# Shaping a minibinder against a rhodanese-like domain

A tyrosine on one of the target's helices stands out in this site, surrounded by side chains from several parts of the binder. The target is a rhodanese-like domain-containing protein from Clostridioides difficile, and the binder is a 74-residue miniprotein. All structures here are computed, and each verdict on binding comes from scoring a modelled interface, with nothing measured.

Target sequence: MSVIKIEKALKLDKVIFVDVRTEGEYEEDHILNAINMPLFKNNEHNDVGTIYKMQGKHEAIQKGFDYVSYKLKDIYLQAAELALNYDNIVIYCARGGMRSGSIVNLLYH

Starting binder: QSLAEKAIAFLIFRHLRASVPPEELAEAKGGLSEKEKKKLAKEIDKEEAEDMKKMGAEIGIEVEGDDEVLVINN

This is the structural model for those sequences.
């Protein structure tokens, strides 16, 4: 398991990109050929984000764990299936965490 | 806390950082001038970046910035 620049990840062989953002975010835009495995449903995302704003990081992470715990078996099984066909599984959760030029290149090319 | 739990926490916080801009966190504070909110947003962003590096280190990875992605190799 490692963290690398997105530009390096795009050059990996036998790679699958996994977008862990909400279904709504994925449908709006995503890396070409990425699949969606959301950590949160839209309502769960809104709830955890509100907790972060109003209560702080610790409380938001705890609530995030509550929501994710229901999905752990399904996430594991999907990841295991991907591993049968890919050498590299790239997990990303940011649309706006990169410079706008980089995002545009990923989404339209 | 197991390695798996730390990795999940890392992904949750990375998601939160990507989803909730520092400006919204500063706005939620309330009672601040525009100049104070801008200053606080910069402080929050720096603090979040430091937290990401700390959480990454707990799962054995080096986080350098925000344009990075998590790779799981077979």
């Amino acid at each position: 398991m490692s963290v690398i620049k997105i530009e390096k990840a795009l050059k990996l062989d036998k790679v699958i990109f996994v977008d862990v953002r909400t279904e709504g975010e994925y449908e709006e835009d995503h890396i070409l050929n990425a699949i969606n495995m959301p950590l949160f449903k839209n309502n769960e995302h809104n709830d955890v984000g509100t907790i972060y704003k109003m209560q702080g990081k610790h409380e938001a992470i705890q609530k995030g764990f509550d929501y994710v715990s229901y999905k752990l078996k399904d996430i594991y099984l999907q990841a295991a299936e991907l591993a049968l066909n890919y050498d590299n599984i790239v997990i990303y959760c940011a649309r706006g965490g990169m410079r706008s030029g980089s995002i545009v290149n990923l989404l339209y090319h | 806390q197991s390695l798996a739990e730390k990795a999940i926490a890392f992904l949750i916080f990375r998601h939160l950082r990507a989803s909730v801009p520092p400006e919204e966190l500063a706005e939620a504070k309330g009672g601040l001038s525009e100049k104070e909110k801008k200053k606080l947003a910069k402080e929050i962003d720096k603090e979040e970046a430091e937290d990401m590096k700390k959480m990454g280190a707990e799962i054995g990875i080096e986080v350098e910035g925000d344009d990075e992605v998590l790779v799981i190799n077979n």

The binder's first helix lies along a largely hydrophobic target surface that includes F40, Y52, I61 and F65. Its second and third helices reach the target's K53 and K57, and its terminal strand pairs with target strands. Each round makes one substitution in the running best, initially the starting binder.

## 1. I12L

The binder's I12, in the first helix, nestles among the target's F40, I61, G64, F65 and V68. What happens when leucine takes its place?

The substitution is predicted to be harmless, with no real gain, and is set aside. Leucine keeps the target's F40, G64 and F65 but loses I61 and V68, while the binder's H15 finds new partners. The patch seems to tolerate either isomer.

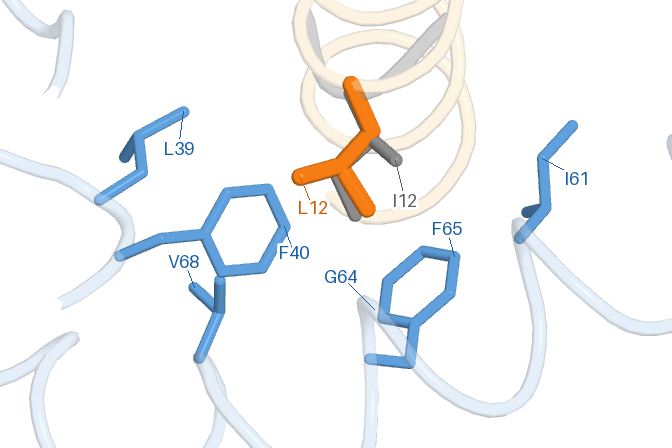
I12L beside target F40, I61, G64, F65 and V68, with the old side chain gray, the new one orange and target residues blue. Here and below, any dashes link polar atoms that lie close in one sampled model; the text follows the consensus of the predictions, so the two can differ.

## 2. E48D

In the binder's third helix, E48 hydrogen-bonds to the target's Y52. How does a shorter acid fare?

It is superior by the score, and E48D enters the running best. Aspartate keeps the hydrogen bond and adds a salt bridge to the target's K57, so the shorter chain probably places its carboxylate where it can serve both. The binder's I8 also reaches target V68, and its H15 trades target F40 for R21 and E25.

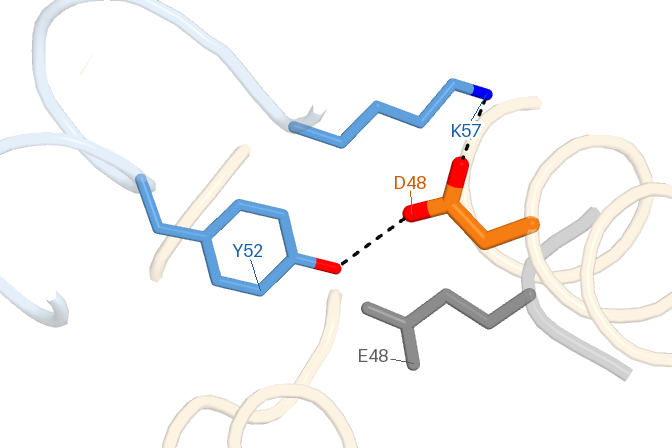
E48D with the target's Y52 and K57.

## 3. F13P

The binder's F13, in the first helix, rests against the target's Y52, K57 and I61. What does proline do here?

The result is far inferior by the score, so F13 stays. Proline touches only the target's I61. Losing the broad aromatic surface is a likely cause, and proline, lacking a backbone amide hydrogen, may also distort the helix.

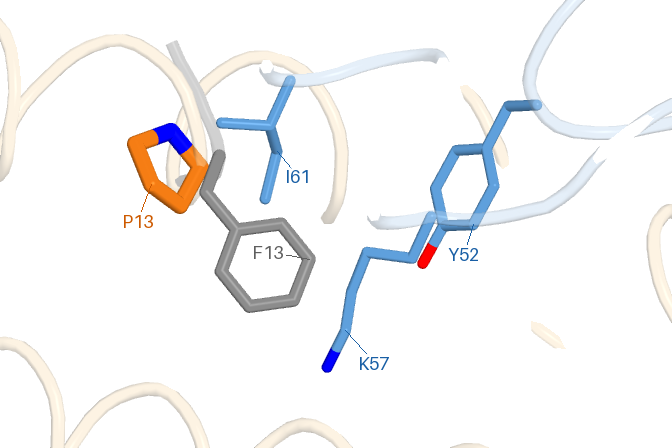
F13P with the target's Y52, K57 and I61.

## 4. D51P

D51, in the binder's third helix, forms a salt bridge with the target's K57. How does the design respond to proline at this position?

The substitution is predicted to be harmful and is dropped. Proline still touches the lysine but cannot pair with its charge, and the binder's E47 loses its own bridge to it. Weaker charge pairing and a strained helix could both contribute.

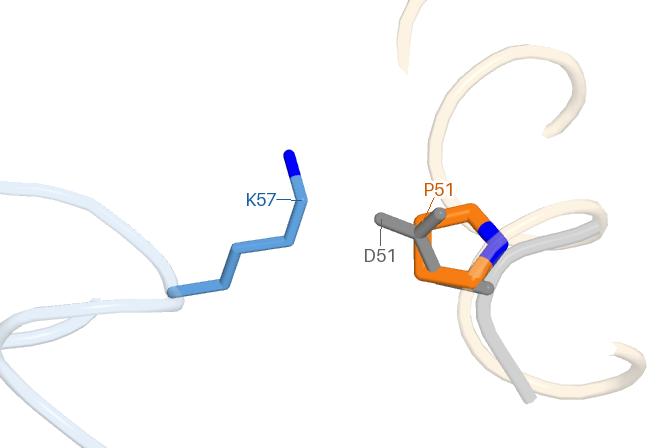
D51P with the target's K57.

## 5. D48W

The binder's D48 links the target's Y52 and K57 through a hydrogen bond and a salt bridge. What if it becomes tryptophan?

By the score, this design is far inferior, and aspartate remains. Tryptophan hydrogen-bonds to the tyrosine and lies against it, but the salt bridge goes. The binder's I8 and I12 also lose target V68, and its F13 loses Y52. Glutamate, aspartate and tryptophan all make the hydrogen bond, so charge and compact fit probably decide their order.

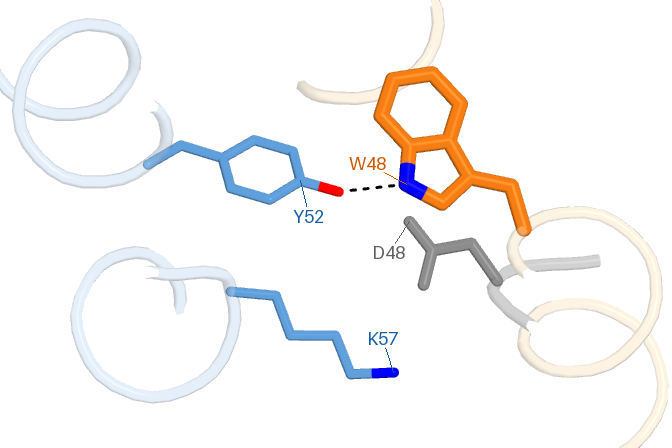
D48W with the target's Y52 and K57.

## 6. A18V

Late in the binder's first helix, A18 touches A94 in a target loop. What comes of substituting valine?

Valine is predicted to be harmful and is not kept. It touches the same target alanine, so the contacts do not explain the decline. Its branched side chain may fit tightly there or suit the helix less well.

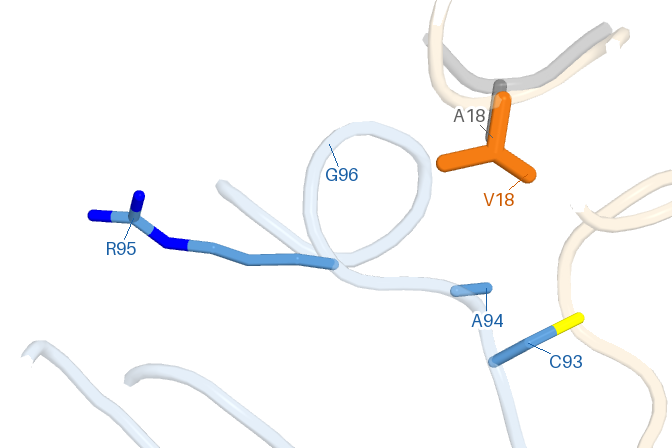
A18V with the target's C93, A94, R95 and G96.

## 7. I61V

The binder's own I61 sits in a loop against the target's S2 and V3. What is the effect of trimming it to valine?

The trim is predicted to be helpful, and I61V joins E48D in the running best. Valine keeps both partners and adds the target's M1, which the binder's I59 now also touches. A smaller side chain plausibly lets the start of the target chain settle closer.

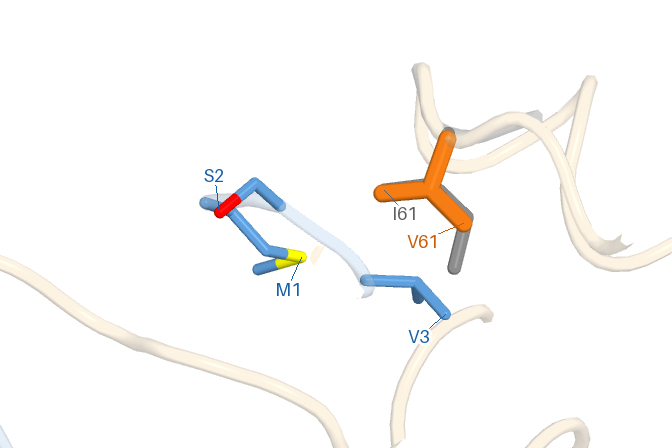
I61V with the target's M1, S2 and V3.

## 8. I8L

I8, in the binder's first helix, leans on the target's F65 and V68. Does leucine change the picture?

The two designs are about level by the score, and isoleucine stays. Leucine keeps both partners and reaches the target's L39, but the binder's I12 loses target V68. The gain and loss may offset each other.

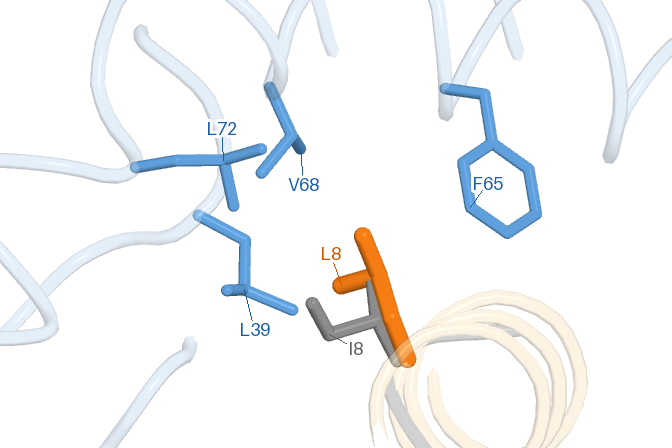
I8L with the target's L39, F65, V68 and L72.

## 9. F13E

The binder's F13 still contacts the target's Y52, K57 and I61. How does glutamate compare?

It is predicted to be very harmful and is discarded. Glutamate touches the target's I61 and forms a salt bridge with K57, but loses Y52, while the binder's H15 leaves target R21 and E25. As with proline, the missing ring is the likely problem, and a new charge pair does not appear to make up for it.

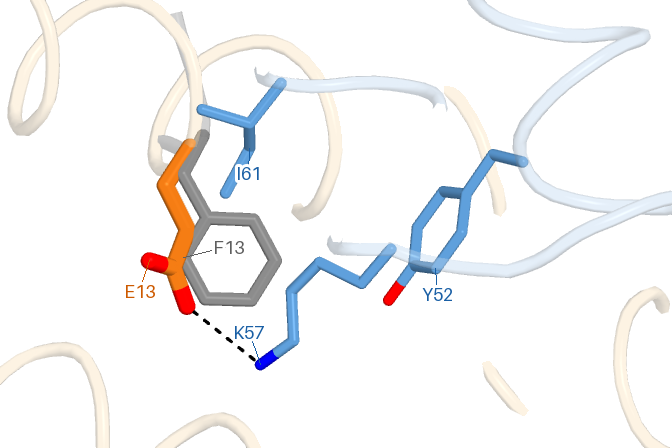
F13E with the target's Y52, K57 and I61.

## 10. R17V

R17, in the binder's first helix, only grazes the target's Y52. What follows when it becomes valine?

The design is inferior by the score, so arginine is retained. Valine brushes the target's Y52 and R95. Elsewhere the binder's F13 loses target Y52, I59 loses M1 and D67 loosens from K5, although other contacts form. Arginine may support the arrangement indirectly.

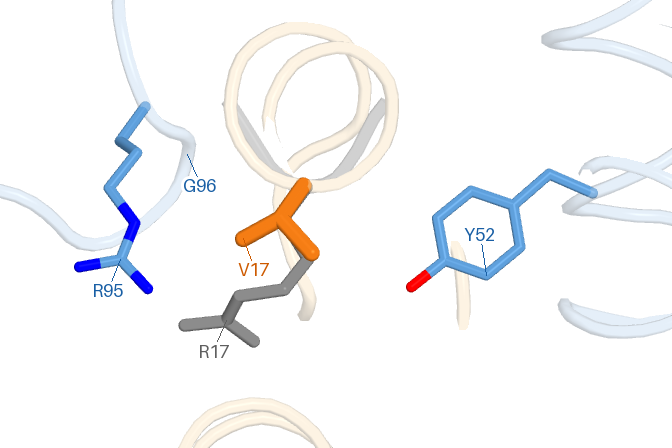
R17V with the target's Y52, R95 and G96.

## 11. A7G

The binder's A7, in the first helix, has no lasting contact with the target. What does glycine do in its place?

Glycine is predicted to be harmless but is not adopted. It too has no steady partner, which probably explains the tolerance, even though glycine generally makes helices more flexible.

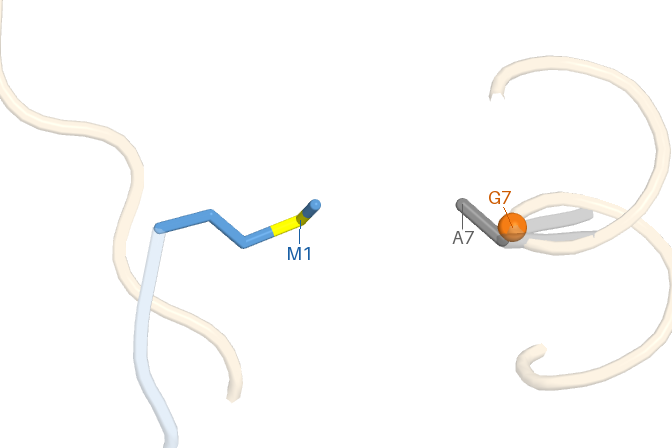
A7G with the target's M1.

## 12. E24D

E24, in the binder's second helix, forms a salt bridge with the target's K53. How does aspartate perform here?

The score is essentially unchanged, and glutamate stays. Aspartate makes no steady target contact, presumably because it falls short of the lysine. This bridge therefore seems to contribute little.

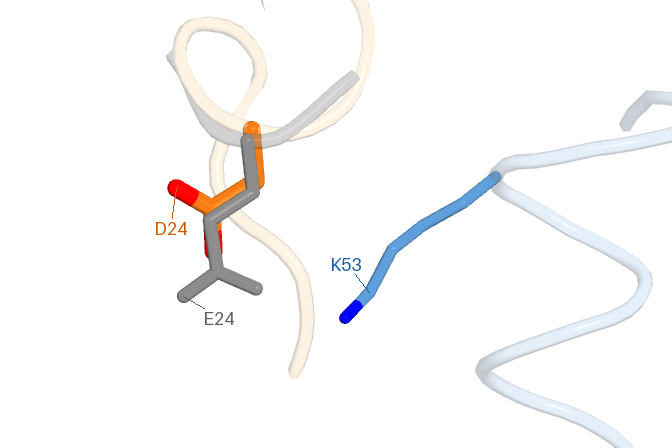
E24D with the target's K53.

## 13. E68L

In the binder's strand, E68 lies along the target's V3, I4 and K5. What happens with leucine?

A large drop makes this design inferior by the score, and it is set aside. Leucine keeps the target's V3 and K5 but loses I4. The binder's L11 also leaves target I91, and its H15 leaves R21 and E25. An acid may suit the neighborhood of the target's K5, though E68 has no salt bridge to it in the running best.

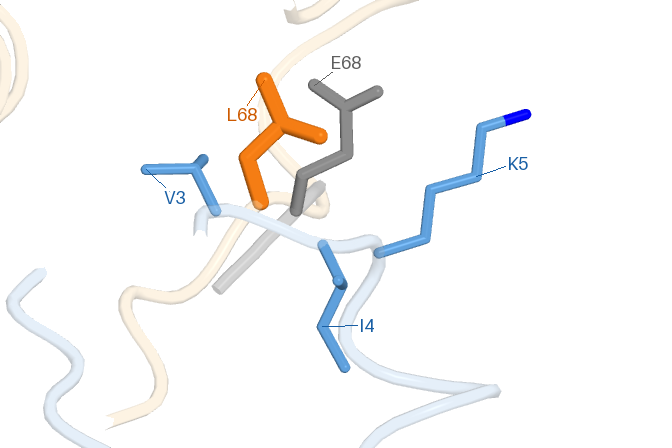
E68L with the target's V3, I4 and K5.

## 14. R17L

The binder's R17 remains in only faint contact with the target's Y52. What does leucine make of this spot?

Leucine is predicted to be strongly harmful, and R17 stays. It sits more firmly against the tyrosine, yet the binder's F13 loses that residue and its L16 loses target A60. Both hydrophobic replacements for arginine may unsettle neighboring side chains, though the contacts hardly explain so large a drop.

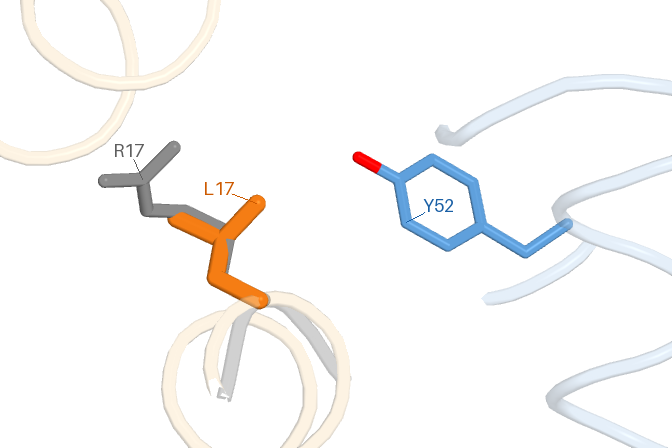
R17L with the target's Y52.

## 15. M55A

M55, in the binder's third helix, touches the target's I61. What is the result of cutting it back to alanine?

The cut is predicted to be harmless, though it is not carried forward. Alanine has no steady partner, suggesting that methionine's contact is dispensable. The binder's F13 loses target Y52 here too, so that loss alone probably cannot account for the declines at binder positions 13 and 17.

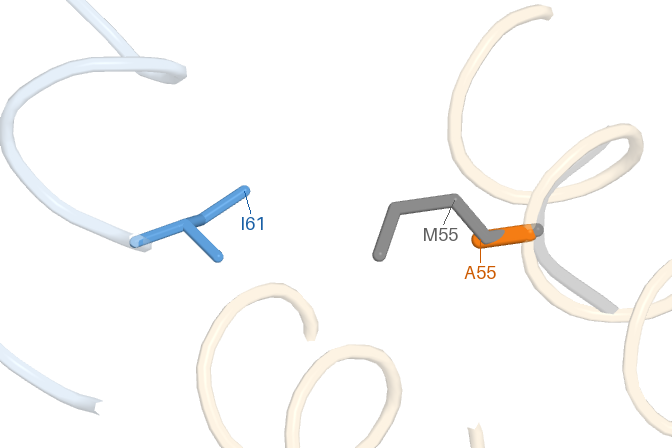
M55A with the target's I61.

## 16. E47D

The binder's E47, also in the third helix, forms a salt bridge with the target's K57. Does the length of this acid matter?

Aspartate is neither superior nor inferior by the score, so the running best stands. The bridge persists, suggesting that either acid can reach the flexible lysine from here.

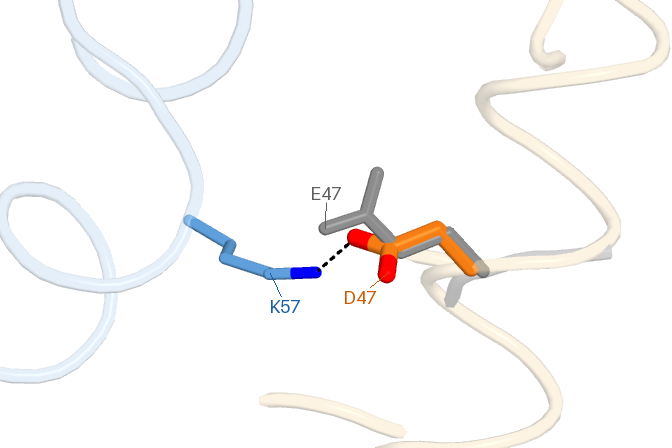
E47D with the target's K57.

## 17. I8V

The binder's I8 contacts the target's F65 and V68. How does the smaller valine do?

This substitution is predicted to be harmless, and without a gain it is left out. Valine keeps both partners. Together with the leucine result, this suggests that the position accepts a range of aliphatic shapes.

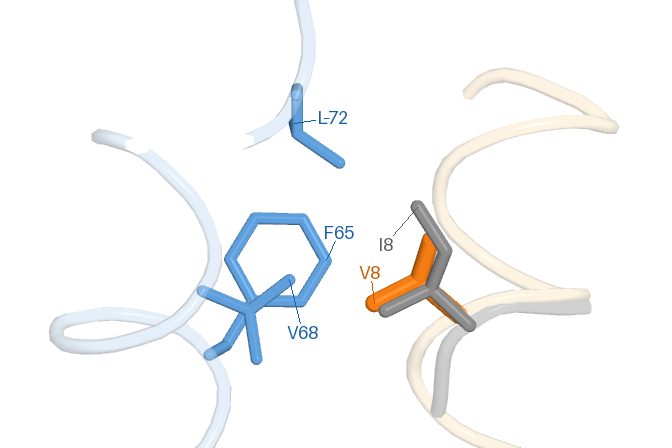
I8V with the target's F65, V68 and L72.

## 18. L16I

L16, in the binder's first helix, fits against the target's V48, Y52 and A60. What changes with isoleucine?

By the score, very little changes, and leucine is kept. Isoleucine holds the target's V48 and Y52 but loses A60, apparently a minor contact on its own.

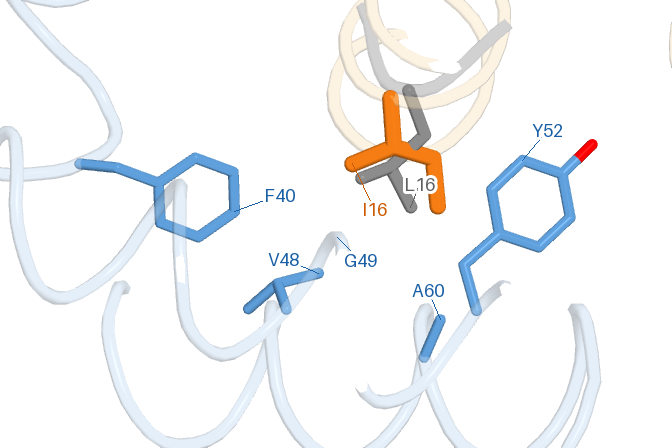
L16I with the target's F40, V48, G49, Y52 and A60.

## The overall best design

The best design carries E48D and I61V. It is far superior to the start by the score, and its interface is predicted with confidence.

Final binder: QSLAEKAIAFLIFRHLRASVPPEELAEAKGGLSEKEKKKLAKEIDKEDAEDMKKMGAEIGVEVEGDDEVLVINN

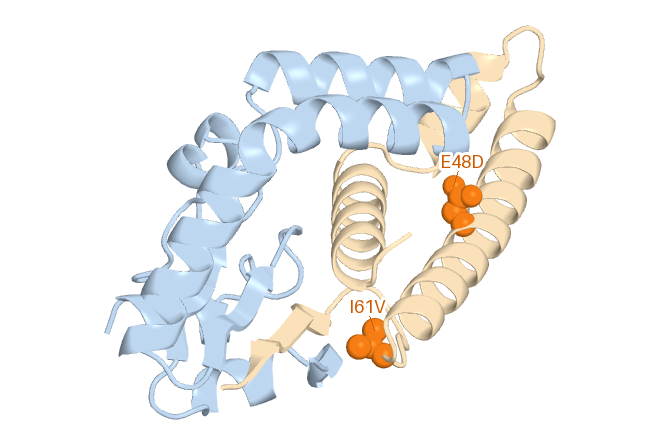
The final complex, with the target pale blue, the binder pale orange and the side chains that differ from the start as orange spheres.

## What this target wants from a binder

The predictions favor a hydrophobic helix face along the target's F40, V48, Y52, I61, F65 and V68. Binder positions 8, 12 and 16 accept the aliphatic alternatives tried, while position 13 prefers phenylalanine to proline or glutamate. Nearby, alanine is favored over valine at 18, and arginine over valine or leucine at 17, despite its slight contact.

Around the target's K57, the predictions favor acids at binder positions 47, 48 and 51. Either acid serves at 47, but aspartate does best at 48, where it also hydrogen-bonds to the target's Y52. Tryptophan at 48 and proline at 51 are best avoided. The contacts of the binder's E24 and M55 appear less important.

Against the target's first few residues, the predictions favor valine at binder position 61 and glutamate over leucine at 68. Binder residues 69 to 72 make backbone hydrogen bonds to the target's S2, I4, I89 and I91, a pairing that looks central although no round substitutes those residues. Overall, the modelled gains come from slightly shorter side chains of the same chemistry that keep their partners and pick up another.